# Side-chain replacements in a minibinder for a DUF4738 protein

The target is a DUF4738 domain-containing protein from Flavobacteriaceae.

Target sequence: MGKKFLGFGFLILVALSSCAEKDTTFLITEEKVGKLDKISLVRDLELIYEGDSIVKDTFQSQFGSQAKKIMVYEKGGKHLVTLTPSDDSIPTIQNVRVIDKRFETVQGIGLNSTFKDILDTFTIKKITTTLNNVVVFVKESDVYFTIAKDELPANLRFSTSNIEAVQIPDDAKIKYLSMGWHL

Starting binder: SAEELKEILKVEGKEFREEQSKGKSEDKKFQMRVLYLIFVEELEKLEDFDDMIFAFKFFKKILKQQ

Predicted starting complex, target first:
Amino acid sequence: MGKKFLGFGFLILVALSSCAEKDTTFLITEEKVGKLDKISLVRDLELIYEGDSIVKDTFQSQFGSQAKKIMVYEKGGKHLVTLTPSDDSIPTIQNVRVIDKRFETVQGIGLNSTFKDILDTFTIKKITTTLNNVVVFVKESDVYFTIAKDELPANLRFSTSNIEAVQIPDDAKIKYLSMGWHL
Amino acid sequence: SAEELKEILKVEGKEFREEQSKGKSEDKKFQMRVLYLIFVEELEKLEDFDDMIFAFKFFKKILKQQ
């Protein structure tokens, strides 16, 4: 029984046991967007995002009201997410808009995905429109997708009529990937 | 005018959202909340008052379809 045999067996065990921690910094689940949890409080954001920069947009508040949007920047300045606080007396996060392309759902859907990828991954719950955008809701998740009307044929861009999935090109780009919490 | 703009911006207020959502399912409430968020962002990008009025009328029509 040599030292080589004992050391080899120990190294194998260490290698096998070290696979537990996956990097979830950019993972989207129903309960988390990276570091942010569904139950996280706005007052705790500086602790949650320790090492990142948080910028609150207060220009819509004339006299120090709650910020309407909260931008989170990675160390180095890259915009990660834009957060919308809830209206509660102790606010949580009601909406998370993903900005950084590294974010992906557990199914691998991110800002580099197309509308075809959404169709292949999710069941459409509802498609609706705003002035400049199409909004796609799915049955399996509280994530939702925004597609610019620029992606549509020109005749559909100013209509108030319902948009059907077949009218959206398969290669339409995702403008925003968002998580809506606490309905 | 500035007064009309202020009235349009009050549409994003909690009271208006709650009144429009009254009696609707949780899915519809969620969908309407998202539509309000995006509408406000679209409105904020407009500089011309006539464009803001058009956008508001468009949004009201979409809400009635919900």
């Amino acid at each position: 029984m040599g030292k080589k045999f004992l050391g080899f067996g120990f190294l194998i065990l260490v290698a096998l046991s070290s696979c537990a921690e996956k990097d979830t910094t950019f993972l989207i689940t129903e309960e988390k967007v990276g570091k942010l949890d569904k139950i996280s409080l706005v007052r705790d954001l500086e602790l949650i995002y320790e090492g990142d920069s948080i910028v609150k947009d207060t220009f819509q508040s004339q006299f120090g009201s709650q910020a309407k949007k909260i931008m989170v920047y990675e160390k180095g300045g890259k915009h990660l997410v834009t957060l919308t606080p809830s209206d509660d007396s102790i606010p949580t996060i009601q909406n998370v808009r993903v900005i950084d392309k590294r974010f992906e759902t557990v199914q691998g859907i991110g800002l580099n995905s197309t509308f075809k990828d959404i169709l292949d991954t999710f069941t459409i719950k509802k498609i609706t429109t705003t002035l400049n955008n199409v909004v796609v809701f799915v049955k399996e998740s509280d994530v939702y997708f925004t597609i610019a009307k620029d992606e549509l044929p020109a005749n559909l861009r100013f209509s108030t009529s319902n948009i059907e999935a077949v009218q959206i090109p398969d290669d339409a780009k995702i403008k925003y990937l968002s998580m809506g919490w606490h309905l | 005018s500035a007064e009309e703009l202020k009235e349009i911006l009050k549409v994003e207020g909690k009271e208006f959202r709650e009144e429009q959502s009254k009696g609707k399912s949780e899915d519809k409430k969620f969908q309407m909340r998202v539509l309000y968020l995006i509408f406000v962002e679209e409105l904020e990008k407009l500089e011309d008052f006539d464009d803001m009025i058009f956008a508001f009328k468009f949004f009201k029509k979409i809400l009635k379809q919900q």

All structures and binding effects described here are computed predictions, not laboratory measurements.

## E41D and D48S

Would E41D with D48S bind more weakly or more strongly than the parent, the best design so far? Probably neither: the predictions are roughly equal.

Binder Glu41, on helix 2, forms salt bridges with target Lys69 and Arg97. The shorter aspartate keeps both but stops packing against Lys69, suggesting that charge matters more than reach. Binder loop position 48 has no lasting target contact either way. The starting design remains the parent.

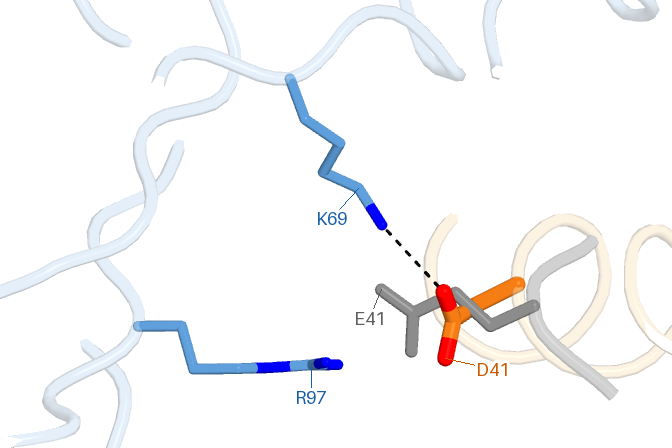
E41D beside target Lys69 and Arg97, with the old side chain gray, the new one orange and target residues blue. These views use one predicted model apiece and draw its polar contacts as dashes; the text counts only contacts that most of the models share.

## E12D and Q31F

Which way does affinity move with E12D and Q31F? It is predicted to stay put.

On binder helix 2, Gln31 rests against target Lys126 and Phe137. Phenylalanine keeps both and adds target Lys125, with no evident benefit. Position 12, on binder helix 1, only grazes the target before and after. Neither replacement is kept.

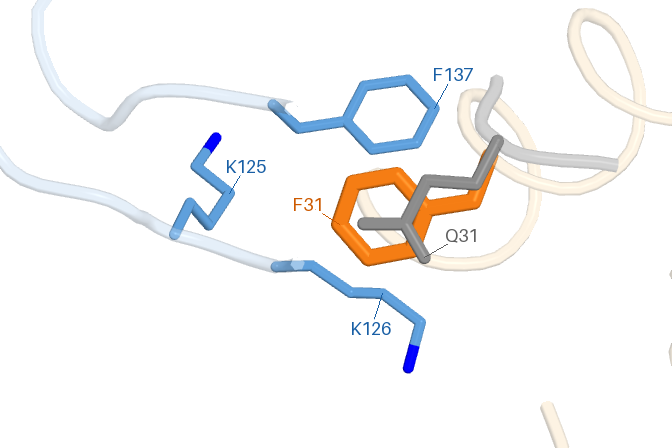
Q31F with target Lys125, Lys126 and Phe137.

## V34W and A55S

How does the candidate with V34W and A55S compare with the parent? It is expected to underperform badly.

Binder Val34, on helix 2, sits against target Phe137 and Tyr144, while Ala55 on helix 3 just brushes target Leu131. Tryptophan may be too bulky for that aromatic surface, but the candidate has no reliable bound structure in which to check this.

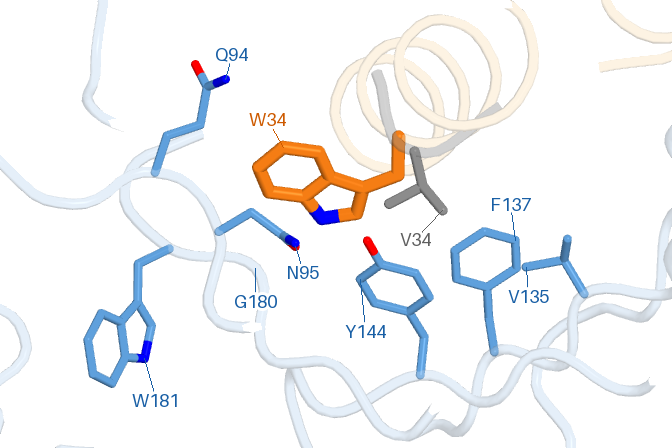
V34W among target residues including Val135, Phe137 and Tyr144.

## K14R and L35W

Would K14R with L35W weaken binding or strengthen it? Strengthen it, according to the prediction.

Binder Leu35, on helix 2, contacts target Thr128 and Val135. Tryptophan spreads across target Lys126, Thr128 and Phe137 and hydrogen-bonds to Thr128. The binder shifts, its Gln66 gaining a hydrogen bond to target Lys126 and its Glu41 losing hold of target Lys69.

On binder helix 1, Arg14 only skims target Asp87, as the lysine did. The larger ring is the more visible change, but neither replacement is tested alone. Both pass into the new parent.

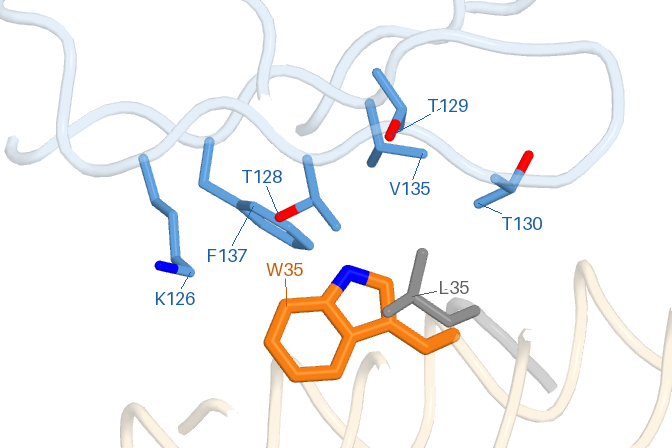
L35W with target residues including Lys126, Thr128, Val135 and Phe137.

## F30W and E42I

Where does affinity go with F30W and E42I? Steeply downward, in the prediction.

Both positions lie on binder helix 2. Phe30 nestles against target Phe137, Tyr144 and Gly180. Glu42 hydrogen-bonds to target Thr130 and Asn133 and to the backbone of Leu131 and Asn132. An isoleucine side chain cannot make those bonds, and tryptophan may crowd its site, though no dependable complex emerges to show either effect.

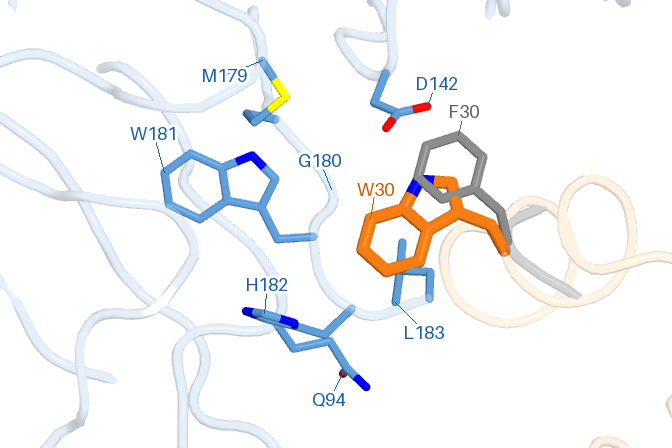
F30W laid onto the parent's pose, near target Asp142, Gly180 and Leu183.

## E42S and F58I

How do E42S and F58I measure up against the parent? They are predicted to fall far short, leaving the binder's placement uncertain.

Serine is polar but probably too short to span the target loop that binder Glu42 holds. On binder helix 3, Phe58 covers target Thr130, Leu131 and Thr160, a patch that isoleucine may fill less well.

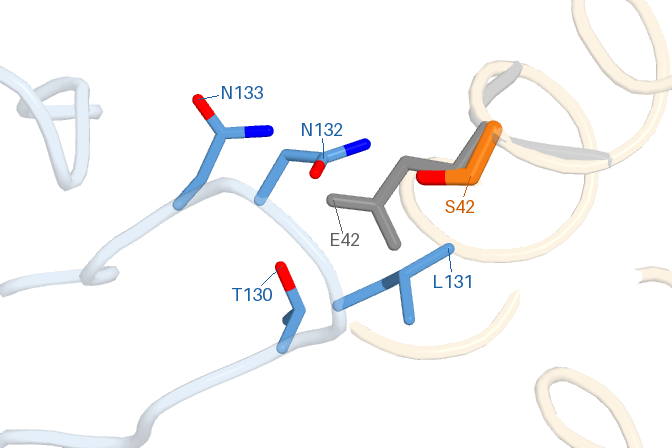
E42S laid onto the parent's pose, beside target Thr130, Leu131, Asn132 and Asn133.

## E41R and E42V

Would E41R with E42V bind more weakly or more strongly? Much more weakly, the prediction says.

Arginine puts a positive charge where binder Glu41 pairs with target Arg97, inviting repulsion. Valine removes the carboxylate that binder Glu42 offers the target loop. Both explanations are inferred from the parent, since the candidate finds no convincing fit.

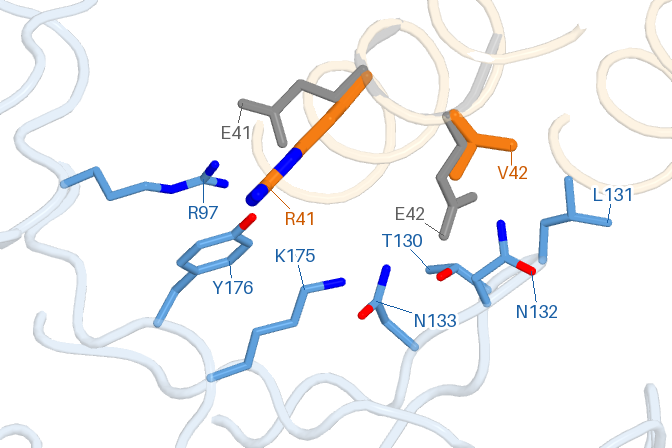
E41R and E42V laid onto the parent's pose, near target Arg97 and Thr130 through Asn133.

## R14F and Q65F

In which direction do R14F and Q65F move affinity? The computed affinity goes down.

Binder position 14 trades a glancing contact with target Asp87 for packing against target Gln66. On binder helix 3, Gln65 just reaches target Asn162, whereas phenylalanine finds no steady partner. Leaving a hydrophobic ring exposed may be costly, but the contacts do not clearly explain the decline.

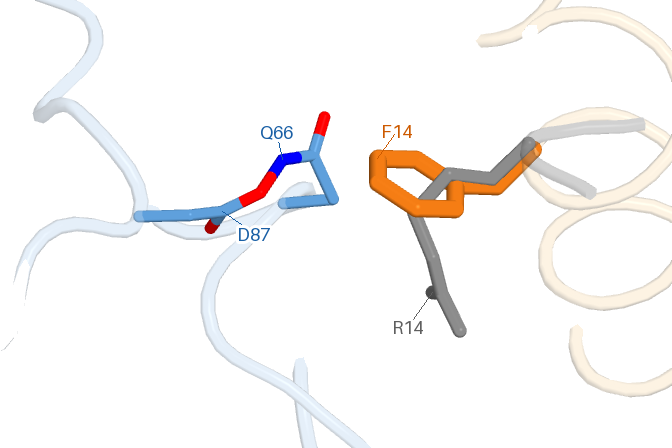
R14F with target Gln66 and Asp87.

## V34F and E42Y

How does the candidate with V34F and E42Y fare against the parent? It is expected to do far worse, with no trustworthy bound arrangement.

Phenylalanine adds bulk where binder Val34 meets target Phe137 and Tyr144, echoing the earlier tryptophan. At binder position 42, tyrosine's single hydroxyl is unlikely to reproduce glutamate's hydrogen-bond network. Either could be responsible.

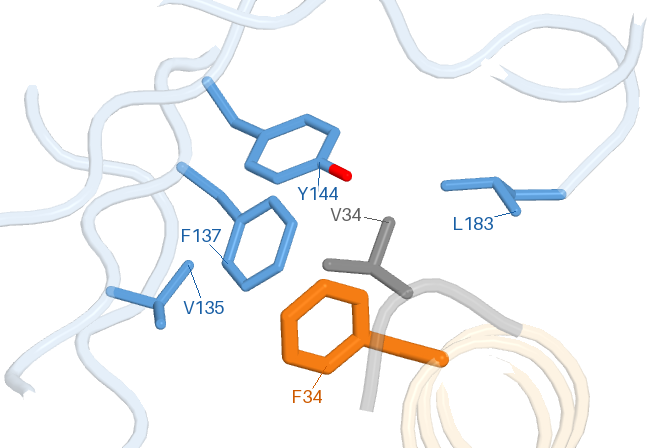
V34F with target Val135, Phe137, Tyr144 and Leu183.

## F30V and E41I

Would F30V with E41I loosen binding or tighten it? The prediction is much looser binding.

Valine offers less surface than binder Phe30 to target Phe137 and Tyr144, and isoleucine cannot keep binder Glu41's salt bridge to target Arg97. These are plausible losses, although the candidate cannot be placed on the target with confidence.

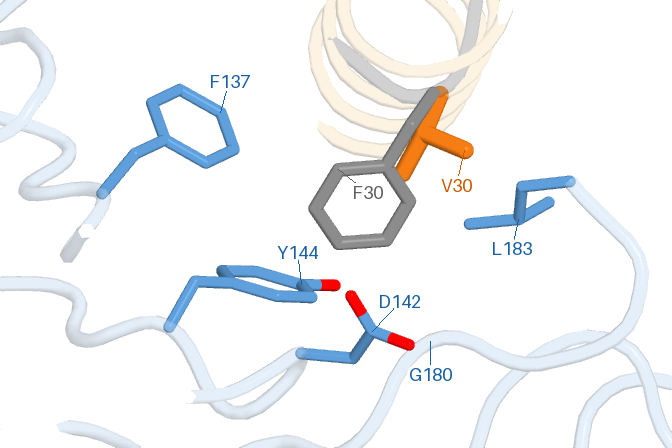
F30V laid onto the parent's pose, near target Phe137, Tyr144 and Gly180.

## E26Y and E42Y

What happens to affinity with E26Y and E42Y? It is predicted to drop sharply, and no reliable binding mode appears.

Binder Glu26, on helix 2, has no persistent target contact, so suspicion falls on the loss of binder Glu42 and its bonds to the target loop. An effect of Tyr26 cannot be excluded.

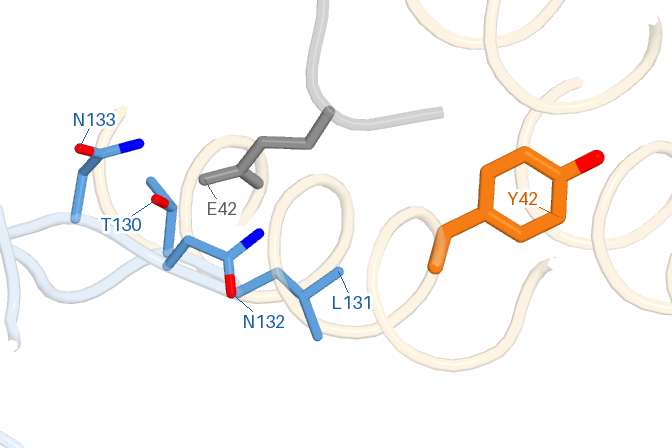
E42Y laid onto the parent's pose, beside target Thr130 through Asn133.

## F30S and R33D

How do F30S and R33D compare with the parent? They are predicted to underperform it.

Binder Ser30 touches target His182 but gives up the ring's contacts with target Phe137, Tyr144 and Gly180. A turn along helix 2, Asp33 packs against and hydrogen-bonds to target Gln94, which arginine only grazed. The new contacts apparently do not repay the lost aromatic packing.

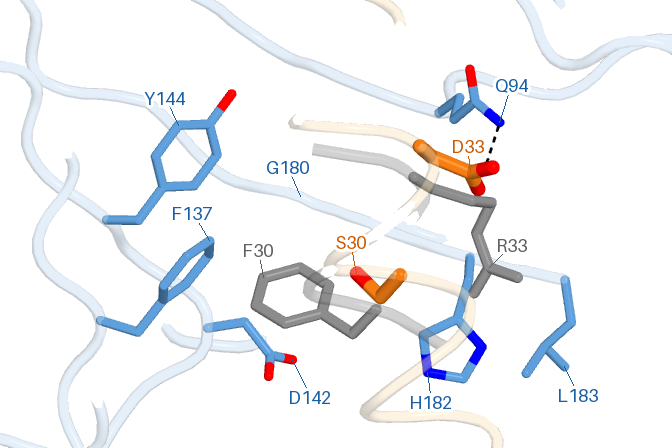
F30S and R33D with target residues including Gln94, Phe137, Tyr144 and His182.

## L37Y and L46K

Would L37Y with L46K make a weaker or a stronger binder? A weaker one, by prediction.

Binder Leu37, on helix 2, leans on target Asn95. Tyrosine keeps that contact and hydrogen-bonds to target Lys69, Thr84 and Asn95. Binder loop position 46 brushes target Leu131 either way, while binder Ile62 loses contact with target Thr130. Burying polar groups costs them their bonds to water, which may offset the gains, but the cause remains unclear.

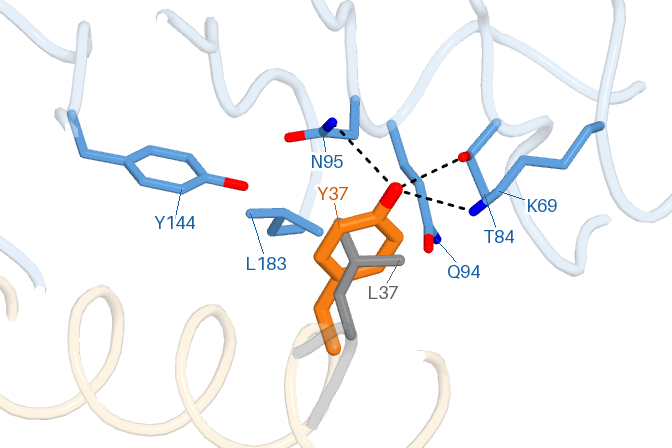
L37Y with target residues including Lys69, Thr84 and Asn95.

## E41Q and F58N

Which way do E41Q and F58N push affinity? Far downward, as computed, and the bound structure is uncertain.

Glutamine resembles binder Glu41 in shape but lacks the charge that complements target Arg97. Asparagine puts a small polar group where binder Phe58 lies against target Thr130, Leu131 and Thr160. Both may contribute.

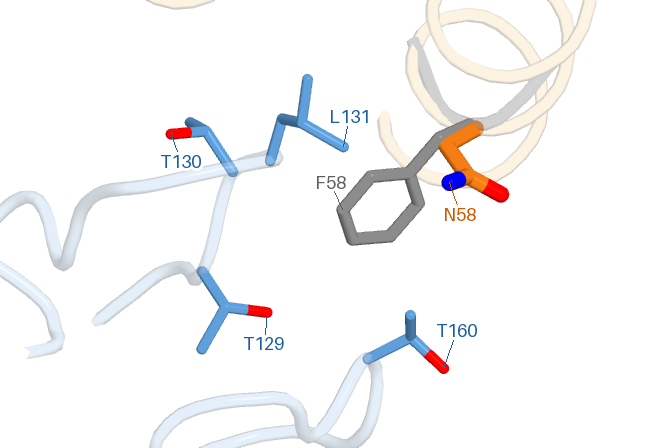
F58N laid onto the parent's pose, near target Thr130, Leu131 and Thr160.

## V34A and W35L

How do V34A and W35L compare with the parent, which still carries K14R and L35W? They are predicted to outperform it.

Binder Ala34 still reaches target Phe137 and Tyr144, and the restored Leu35 returns to target Thr128 and Val135. Binder Glu41 gains packing and a hydrogen bond with target Tyr176. Target Lys126 regains contact with binder Gln31 but loses its bond to binder Gln66. Alanine may let helix 2 settle more comfortably, though its effect cannot be separated from the reversion. Both replacements are kept.

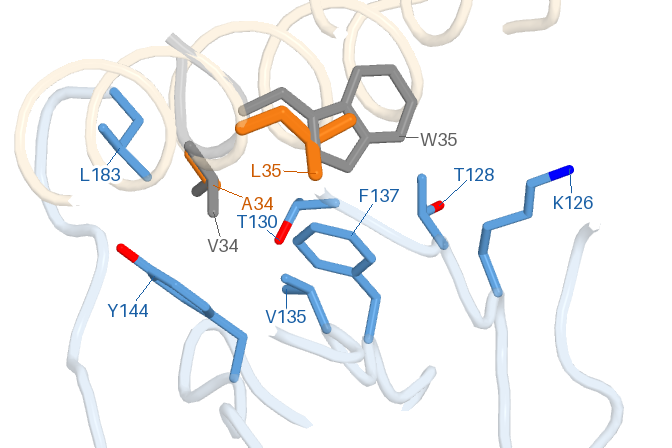
V34A and W35L with target residues including Thr128, Val135, Phe137 and Tyr144.

## The resulting design

The best design differs from the start only by K14R and V34A. It is predicted to bind far better, with a confidently modelled interface.

Final binder: SAEELKEILKVEGREFREEQSKGKSEDKKFQMRALYLIFVEELEKLEDFDDMIFAFKFFKKILKQQ

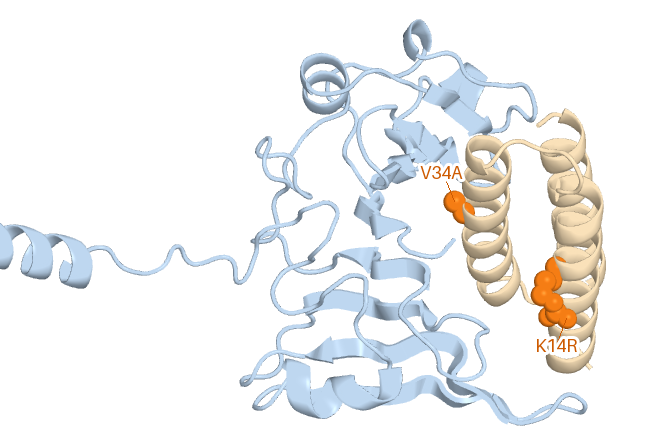
The whole final complex, with the target pale blue, the binder pale orange and the side chains of binder Arg14 and Ala34 as orange spheres.

## What this target wants from a binder

The predictions favor an interface carried by binder helix 2 and supported by helix 3. Because replacements come in pairs, preferences at single positions are inferences.

The polar side calls for acids. Binder Glu42 holds the target's Thr130 to Asn133 segment, and every candidate with isoleucine, serine, valine or tyrosine there is predicted to fare far worse. Binder position 41 suits a negative charge facing target Arg97: aspartate appears tolerated, unlike arginine, isoleucine or glutamine.

Hydrophobic contacts call for the appropriate size. The predictions favor binder Phe30 and a small residue at 34 against target Phe137 and Tyr144, with binder Phe58, alongside Phe54, against target Leu131. Binder position 35 accommodates leucine or tryptophan, and leucine serves at 37.

The predictions argue against large rings at binder position 34 and against replacing Phe30 or Phe58. Extra hydrogen bonds do not necessarily raise the predicted affinity.